# A helical minibinder on a DUF1569 domain: substitutions at the interface

The target is a DUF1569 domain-containing protein from Salibacter; the sequence used may be only one domain of it. The binder is an 80-residue helical minibinder.

Target sequence: MTVDIHNKRKKAIDQLRSLSESAKPVFGIMTPQHMIEHLGETIIMSNGKVELPLMVEESNARATKEKIIDGEAPIPKGVVQPGSDRKLKELRFKSLKEAIDKLEKGLEAFDDYFINNPNSKPMHPIMGNLNHSEWIVFHNKHFKHHFEQFELLK

Starting binder sequence: MTIEEIADKLFKIYARMVNGEEYEEAKKEAEEIFRKLDAETFYKVLYRLSKKMEEASPEEKKKIYKVGVDVLGDELMSNF

In silico complex, binder last:
């Protein structure tokens, strides 16, 4: 099962809108709203709003990109265990619905950015510079990761 | 706190981790700082922090990157 935020965006958004606010993750500690706000923050990395540095060595970035973007490796699952004292970020929006609306607008801004800057290669802090199609691959895998977290691909 | 002050504090925490000084406590301290930042501030802090890391020797930079990934790996790879 895959997620296609570029060609099947409405389906992906409709699946997110089906979440109960109280749905429990099958791994990690995020609530649905924390997860959706996290997806939106990740979209910001690719829509021209921010400039990011590489935060790993270049050789490690190339290796990770080869595995996940050029290859078939999934986004790794997290190591935060249930019962960890790790705390979640504060929520930015008043409701799950508002968070999903903002994520949808963020995806529209991502499209507009690459329409106006088709040769841009925004920096992914772990994988290096990614072009438009490579960012779509990343976002598809990233959405799939979190859809699996909340069993949205059954 | 300003972006510069936050980045400077994080860089000092990373230095403690590199030296093995109360590693798990220092890691939690860094995580708490990042947890409280909104997205725009978080990205600006990362940029400033990366500039501080670039000033280190190549050998020290490798160590700093390693502890930085330990603090931020899940956040940047979306593994929560």
């Amino acid at each position: 099962m895959t997620v296609d935020i570029h060609n099947k965006r409405k389906k992906a958004i409709d699946q997110l809108r089906s979440l109960s606010e109280s749905a429990k993750p099958v791994f990690g500690i995020m609530t649905p709203q924390h997860m959706i706000e996290h997806l939106g923050e990740t979209i910001i990395m690719s829509n021209g709003k921010v400039e990011l540095p590489l935060m790993v060595e270049e050789s490690n970035a190339r290796a990770t990109k080869e595995k996940i973007i050029d290859g078939e490796a999934p986004i790794p699952k997290g190591v935060v265990q249930p019962g960890s004292d790790r705390k979640l970020k504060e929520l930015r929006f008043k409701s799950l619905k508002e968070a999903i609306d903002k994520l949808e607008k963020g995806l529209e801004a991502f499209d507009d950015y690459f329409i106006n800057n088709p040769n841009s290669k925004p920096m992914h802090p772990i994988m290096g510079n990614l072009n438009h199609s490579e960012w779509i691959v990343f976002h598809n895998k990233h959405f799939k990761h979190h859809f699996e977290q909340f069993e949205l691909l059954k | 706190m300003t972006i510069e002050e936050i980045a400077d504090k994080l860089f000092k925490i990373y230095a403690r981790m590199v030296n093995g000084e109360e590693y798990e406590e220092a890691k939690k301290e860094a995580e708490e700082i990042f947890r409280k930042l909104d997205a725009e501030t978080f990205y600006k802090v990362l940029y400033r922090l990366s500039k501080k890391m670039e000033e280190a020797s190549p050998e020290e930079k490798k160590k700093i990157y390693k502890v930085g990934v330990d603090v931020l790996g899940d956040e940047l790879m979306s593994n929560f």

Every complex and every outcome below was computed by a structure prediction model; no assay was run.

In the starting model, three binder helices and a C-terminal tail met the target. On helix 2, Lys28 and Glu31 paired with the target's Asp85 and Arg86, while Arg35 lay along Lys87, Leu88 and Lys89. On helix 3, Tyr43, Leu46, Tyr47, Ser50 and Met53 followed the target's stretch from Glu41 to Met55. On helix 4, Lys62 and Tyr65 sat near Glu57, and Leu76 and Met77 near Ile126. The tail, Ser78 to Phe80, reached the target's His38, His142, His145 and His146, with Phe80 against Met30, Val80 and Arg86. This was the first parent.

## Design 1: p.Glu22Asp

This substitution left predicted binding about level with the parent, which was kept. Glu22 sits in a binder loop and had no lasting contact with the target; neither did Asp22. Elsewhere, Asn79 gained a backbone hydrogen bond to the target's His38, and Tyr65 lost its contact with Glu57. Swapping one acid for another away from the interface probably changed little that matters.

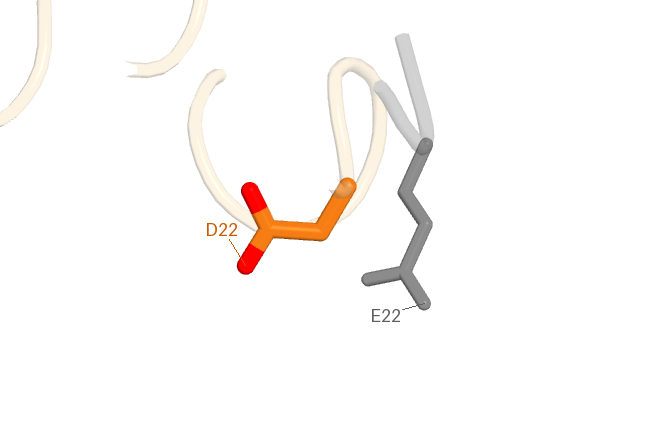
Close-up of p.Glu22Asp, with the old side chain in gray and the new one in orange; no target residue, which would be blue, is close enough to be drawn. In every panel, a dashed line is a polar contact in that particular model; some don't hold up in repeat predictions, and the text doesn't count them.

## Design 2: p.Lys28Arg

The modelled interaction was essentially unchanged, and the parent stayed in place. Lys28, on helix 2, formed a salt bridge with the target's Asp85. Arg28 kept that salt bridge and also packed against the same residue. Both side chains are positively charged, which likely explains why either suited this acidic partner.

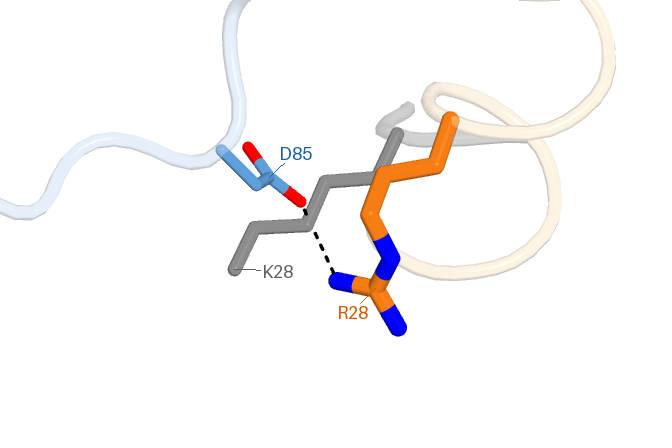
Close-up of p.Lys28Arg beside the target's Asp85.

## Design 3: p.Glu75Lys and p.Met77Ser

With this pair, the design was less likely to bind than the parent, by the model, and was not carried forward. Both positions lie on helix 4. Glu75 had only grazed the target's His38, Arg86 and Lys89; Lys75 came near Lys89, which has the same charge. Met77 had packed against Ile126 and Met127, and Ser77 held neither. The binder also shifted, with Arg35 losing Leu88 and Lys89. The loss of a greasy side chain at 77 may have contributed, but the pair was not separated.

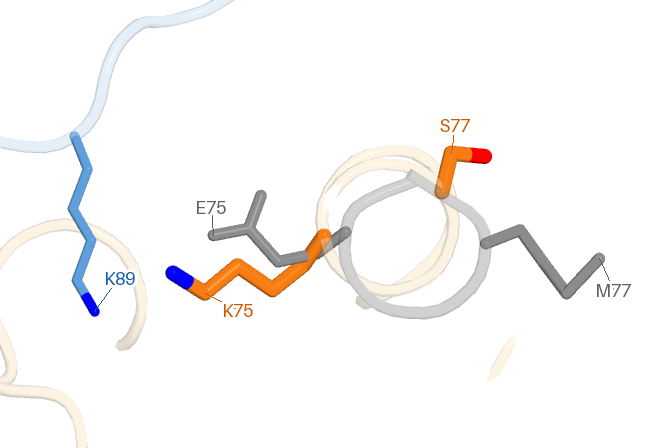
Close-up of p.Met77Ser and p.Glu75Lys near the target's Lys89, with the old binder laid onto the new pose.

## Design 4: p.Glu40Asp and p.Phe80Arg

This design ranked lower than the parent, which was retained. Glu40, on helix 3, had made only slight contact with the target's Lys49, and Asp40 made none. In the tail, Phe80 had packed against Met30, Val80 and Arg86. Arg80 gave up that packing and sat near the like-charged Arg86, though it gained a hydrogen bond to the backbone of Lys87 and kept its own backbone bond to Gln149. A charged group in place of an aromatic ring beside Arg86 is a plausible cause, though the two substitutions came together.

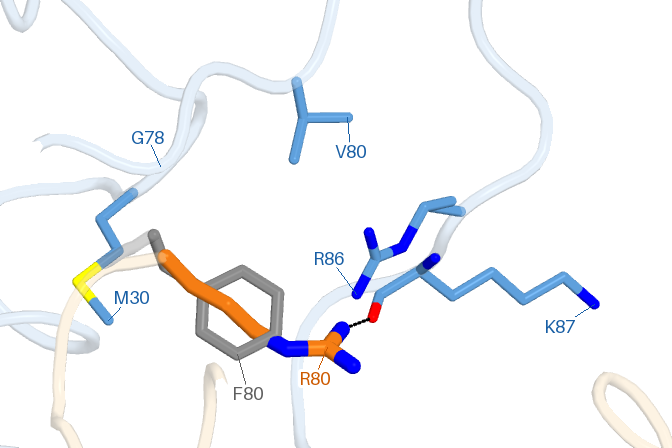
Close-up of p.Phe80Arg with the target's Met30, Gly78, Val80, Arg86 and Lys87.

## Design 5: p.Leu46Glu and p.Phe80Tyr

Together these substitutions were predicted to weaken binding greatly, and the parent stayed. Leu46, on helix 3, had packed against the target's Pro53, and Phe80 had filled its place by Met30, Val80 and Arg86. The model no longer placed the binder reliably, so the new contacts cannot be read. An acid where a greasy side chain had met proline may have hurt, but the share owed to Tyr80 is unknown.

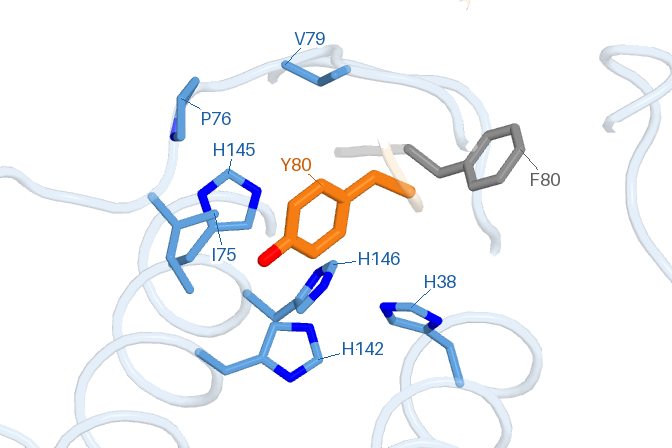
Close-up of p.Phe80Tyr with the target's His38, Ile75, Pro76, Val79, His142, His145 and His146.

## Design 6: p.Arg35Leu

Predicted binding held about steady, and the parent was not replaced. Arg35, on helix 2, had packed against the target's Lys87, Leu88 and Lys89 and hydrogen-bonded to the backbone of Leu88. Leu35 kept the packing and lost the hydrogen bond; Ser78 also lost its backbone bond to His145. The retained packing may have offset those losses.

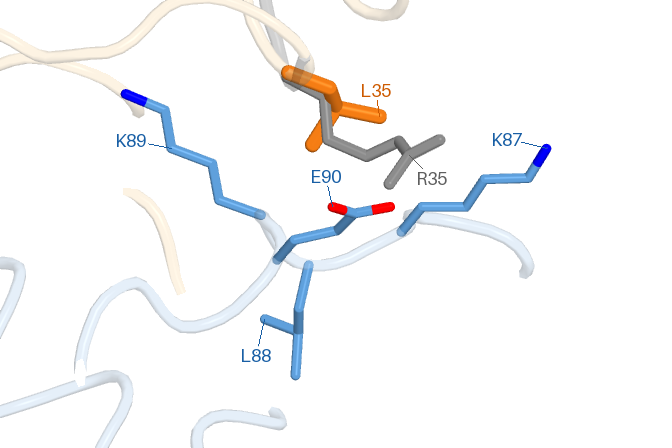
Close-up of p.Arg35Leu with the target's Lys87, Leu88, Lys89 and Glu90.

## Design 7: p.Phe34Val and p.Glu75Lys

This pair ranked level with the parent, which remained the reference. Phe34, on helix 2, had touched the target's Lys89 only lightly, and Val34 did not hold even that. Lys75, on helix 4, kept a faint contact with Lys89. Glu40 gained packing against Ile44, and Leu46 against Met55. Both replaced side chains had been marginal in the parent, which may be why so little changed.

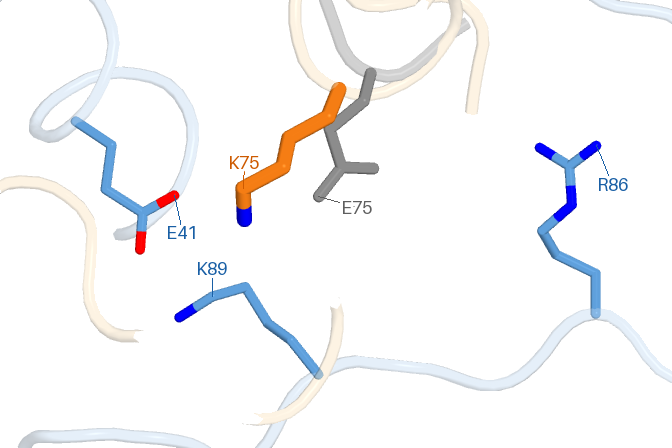
Close-up of p.Glu75Lys with the target's Glu41, Arg86 and Lys89.

## Design 8: p.Met77Phe

This substitution was predicted to strengthen binding, and the design became the new parent. Near the end of helix 4, Met77 had packed against the target's Ile126 and Met127; Phe77 packed against Ile126. Arg35 gained a backbone-to-backbone hydrogen bond with Glu90, Lys36 packed against Glu90 and Tyr43 against Glu41, while Leu46 let go of Pro53. A large aromatic side chain probably suits this greasy patch, although the contacts at 77 itself did not multiply.

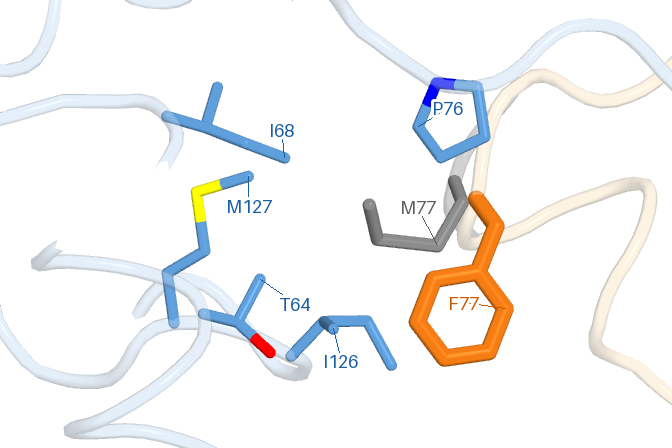
Close-up of p.Met77Phe with the target's Thr64, Ile68, Pro76, Ile126 and Met127.

## Design 9: p.Arg35Trp and p.Leu37Asn

The modelled interaction was neither clearly stronger nor weaker, so the Phe77 parent was kept. Arg35 had packed against the target's Lys87 and Lys89, with hydrogen bonds to the backbone of Leu88 and, through its own backbone, to Glu90. Trp35 kept only the packing. Residue 37, in the following loop, held its backbone hydrogen bond to Arg92 as either Leu or Asn. Packing at 35 again appeared sufficient, as it had with Leu.

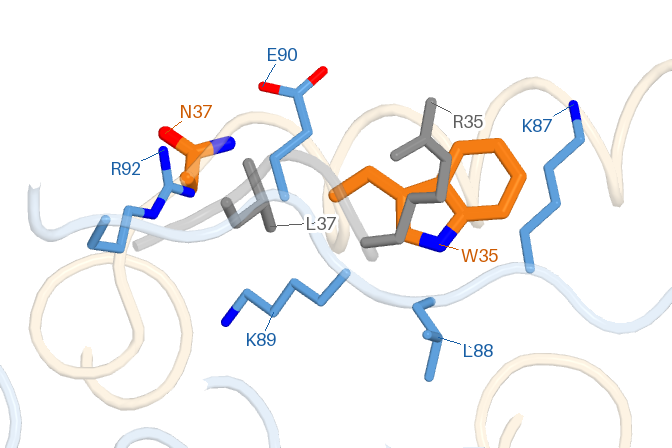
Close-up of p.Arg35Trp and p.Leu37Asn with the target's Lys87, Leu88, Lys89, Glu90 and Arg92.

## Design 10: p.Asn79Leu

This single substitution was predicted to destabilize the complex, and the parent stayed. In the tail, Asn79 had packed against the target's Gly78. Leu79 turned to Met45 and Ile126 instead, and the binder shifted. Tyr47 gained contacts with Glu51 and Leu52, but Glu31 lost its salt bridge with Arg86 and Arg35 lost Lys89. The new greasy contacts apparently did not repay what the shift cost.

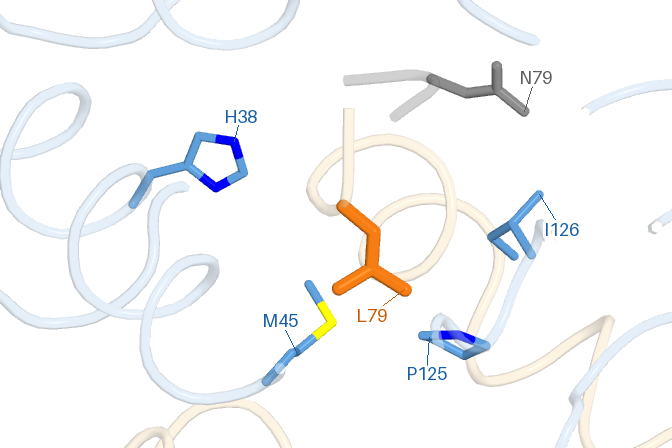
Close-up of p.Asn79Leu with the target's His38, Met45, Pro125 and Ile126, with the old binder laid onto the new pose.

## Design 11: p.Tyr43His and p.Glu75Arg

This pair made the design far less likely to bind, by the model, and was dropped. Tyr43, on helix 3, had hydrogen-bonded to the backbone of the target's Glu41 and packed against Glu41, Ile44, Met45, Val50 and Leu52. His43 lost the hydrogen bond and Met45. On helix 4, Arg75 formed a salt bridge with Glu41, where Glu75 had faced a like charge. That gain did not rescue the design; the smaller, more polar ring at 43 is a likely contributor, but was not tested alone.

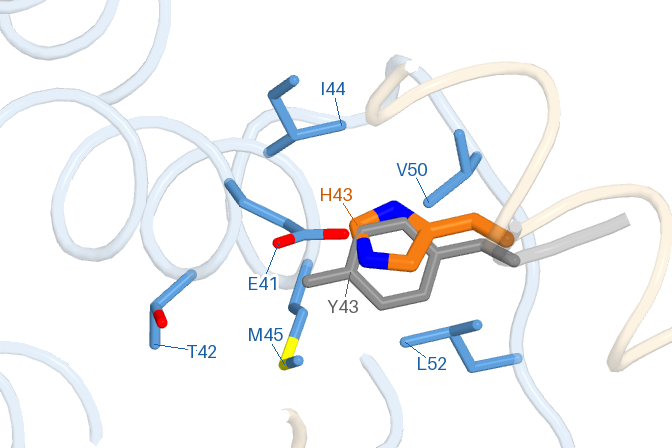
Close-up of p.Tyr43His with the target's Glu41, Thr42, Ile44, Met45, Val50 and Leu52.

## Design 12: p.Glu31Asp and p.Leu76Tyr

The model ranked this design lower, and the parent was unchanged. Glu31, on helix 2, had formed a salt bridge with the target's Arg86; the shorter Asp31 only brushed it. Leu76, on helix 4, had packed against Ile126, whereas Tyr76 made just a light contact with His38. Loss of a charge pair and of a greasy contact could each have mattered, and the design does not tell them apart.

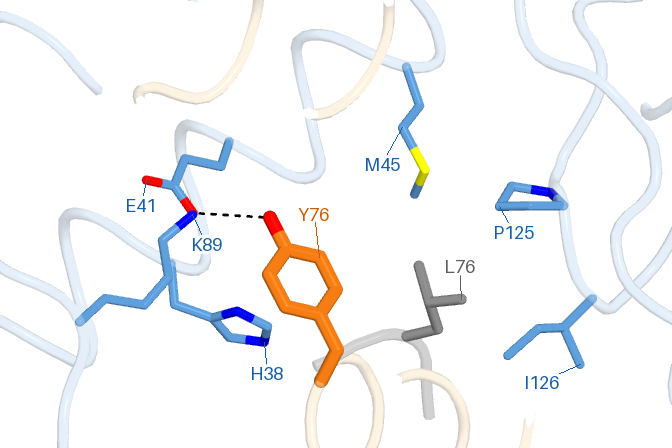
Close-up of p.Leu76Tyr with the target's His38, Glu41, Met45, Lys89, Pro125 and Ile126.

## Design 13: p.Lys28Glu and p.Asp74Pro

Predicted binding weakened with this pair, and the parent was retained. Lys28 had formed a salt bridge with the target's Asp85, which Glu28 did not keep. On helix 4, Asp74 had bridged to Arg86 and packed against Val80; Pro74 packed against Arg86 without any charge to offer. The loss of two charge pairs is a reasonable explanation, with no way to divide the blame.

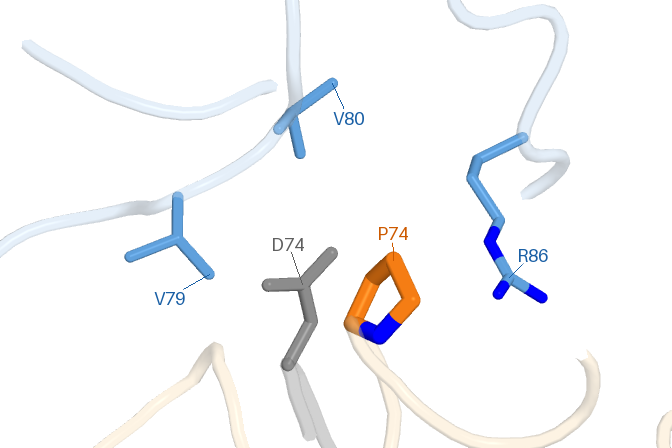
Close-up of p.Asp74Pro with the target's Val79, Val80 and Arg86.

## Design 14: p.Ser50Arg and p.Ser78Gly

This pair was predicted to stabilize the complex by a large margin, and both substitutions joined Phe77 in the new parent. Ser50, on helix 3, had packed against the target's Pro53. Arg50 hydrogen-bonded to the backbone of Leu54 and packed against Leu54 and Met55. In the tail, Ser78 had bonded to His142 and, through its backbone, His145; Gly78 made a backbone bond to His38 instead. The binder shifted, Tyr47 gaining Glu51 and Leu52 while contacts with Glu90 were lost. Arg50's longer reach may have helped, but the credit is shared.

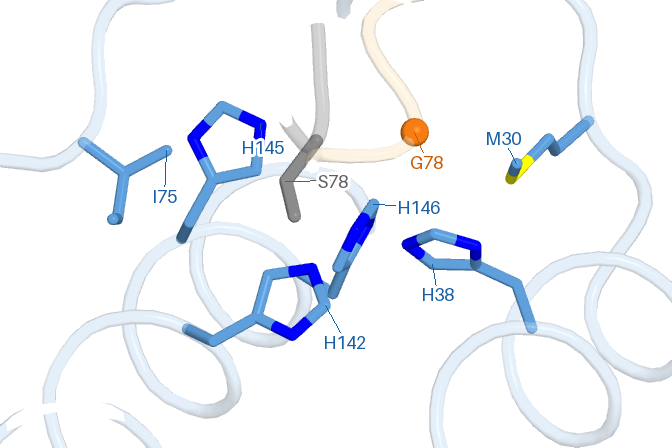
Close-up of p.Ser78Gly with the target's Met30, His38, Ile75, His142, His145 and His146.

## Design 15: p.Ile64Leu

This design ranked lower than the new parent, which stayed. Ile64, on helix 4, had no lasting target contact, and Leu64 had none either. The contacts do not explain the result.

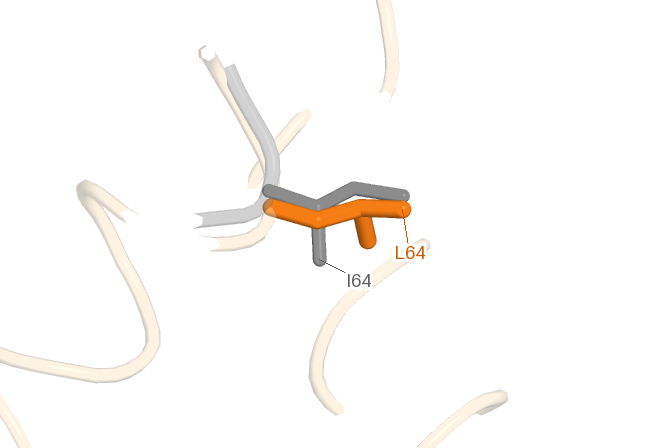
Close-up of p.Ile64Leu, with no target residue close enough to be drawn.

## Design 16: p.Lys62Asp and p.Gly78Ser

The modelled interaction became much weaker, and neither substitution was kept. Lys62, on helix 4, had packed against the target's Glu57; Asp62 put a second negative charge near it. Ser78 packed against Met30 and His38 but lost Gly78's backbone bond to His38. Asn79 and Phe80 also lost contacts, with the target's Gly78 and Met30 respectively. Charge repulsion at Glu57 is one likely factor, and the return to serine may be another.

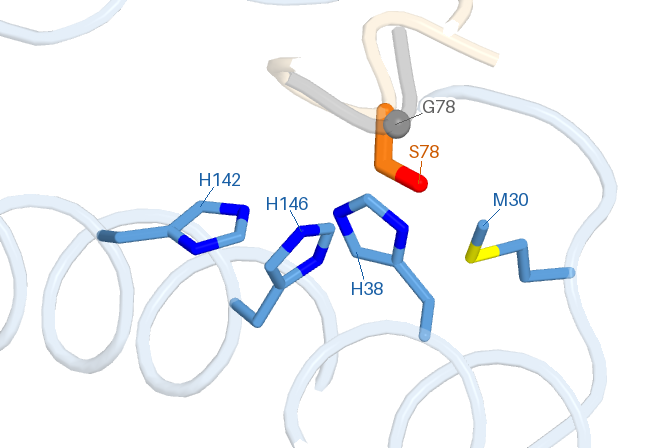
Close-up of p.Gly78Ser with the target's Met30, His38, His142 and His146.

## Design 17: p.Gly73Ser and p.Glu75Asp

This pair was less likely to bind, by the model, and the parent stood. On helix 4, residue 73 touched the target's Ile126 only faintly as either Gly or Ser, and Asp75 kept Glu75's salt bridge with Arg86. Tyr47 and Phe80 even gained hydrogen bonds, to Leu52 and Met30. The contacts offer no clear reason for the decline.

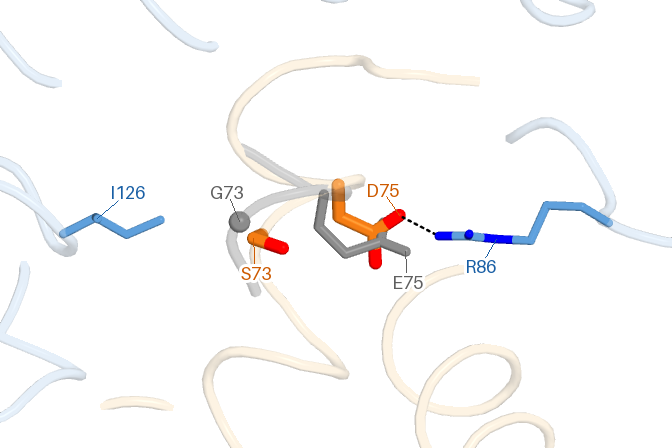
Close-up of p.Glu75Asp and p.Gly73Ser with the target's Arg86 and Ile126.

## The best design

The best-ranked design was the parent from Design 14, carrying p.Met77Phe, p.Ser50Arg and p.Ser78Gly. It was predicted to bind far better than the starting design.

Final binder sequence: MTIEEIADKLFKIYARMVNGEEYEEAKKEAEEIFRKLDAETFYKVLYRLRKKMEEASPEEKKKIYKVGVDVLGDELFGNF

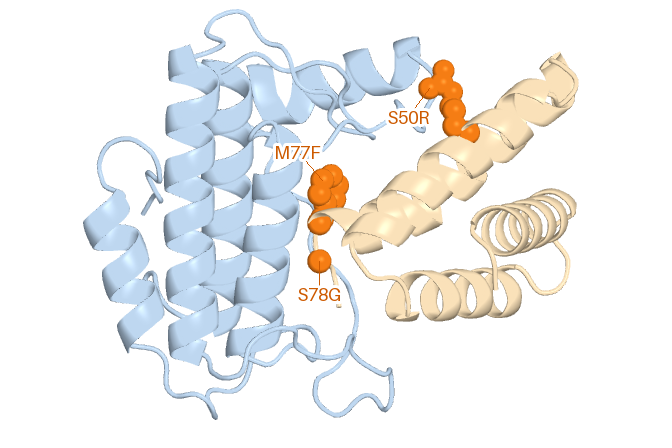
The whole final complex, with the target in pale blue, the binder in pale orange and the side chains that differ from the start as orange spheres.

## What this target wants from a binder

The predictions favor a large, greasy side chain at binder position 77, facing the target's Pro76, Met127 and Phe138. Phenylalanine there improved the ranking on its own, while serine appeared in a weaker design. Leu46, Tyr43 and Leu76 line the surface from Met45 to Met55 and around Ile126. Replacing them with glutamate, histidine and tyrosine, respectively, accompanied losses, always alongside a second substitution.

Charge should complement the target. A positive residue at 28 suits Asp85, and lysine at 62 suits Glu57. Glu31 pairs with Arg86, as does Glu75, although position 75 gave mixed results. Arginine at 50, reaching Leu54 and Met55, and glycine at 78, beside His38, came with the largest predicted gain, but only as a pair.

In the tail, Asn79 was favored over leucine in a direct comparison, and Phe80 over arginine or tyrosine in paired ones. Position 35 tolerated arginine, leucine and, with Asn37, tryptophan, so packing seems to matter most there. Best avoided, on these predictions, are acids near Glu57 or Asp85 and polar or charged replacements for the greasy contacts. Even Ile64, away from the interface, is better left alone.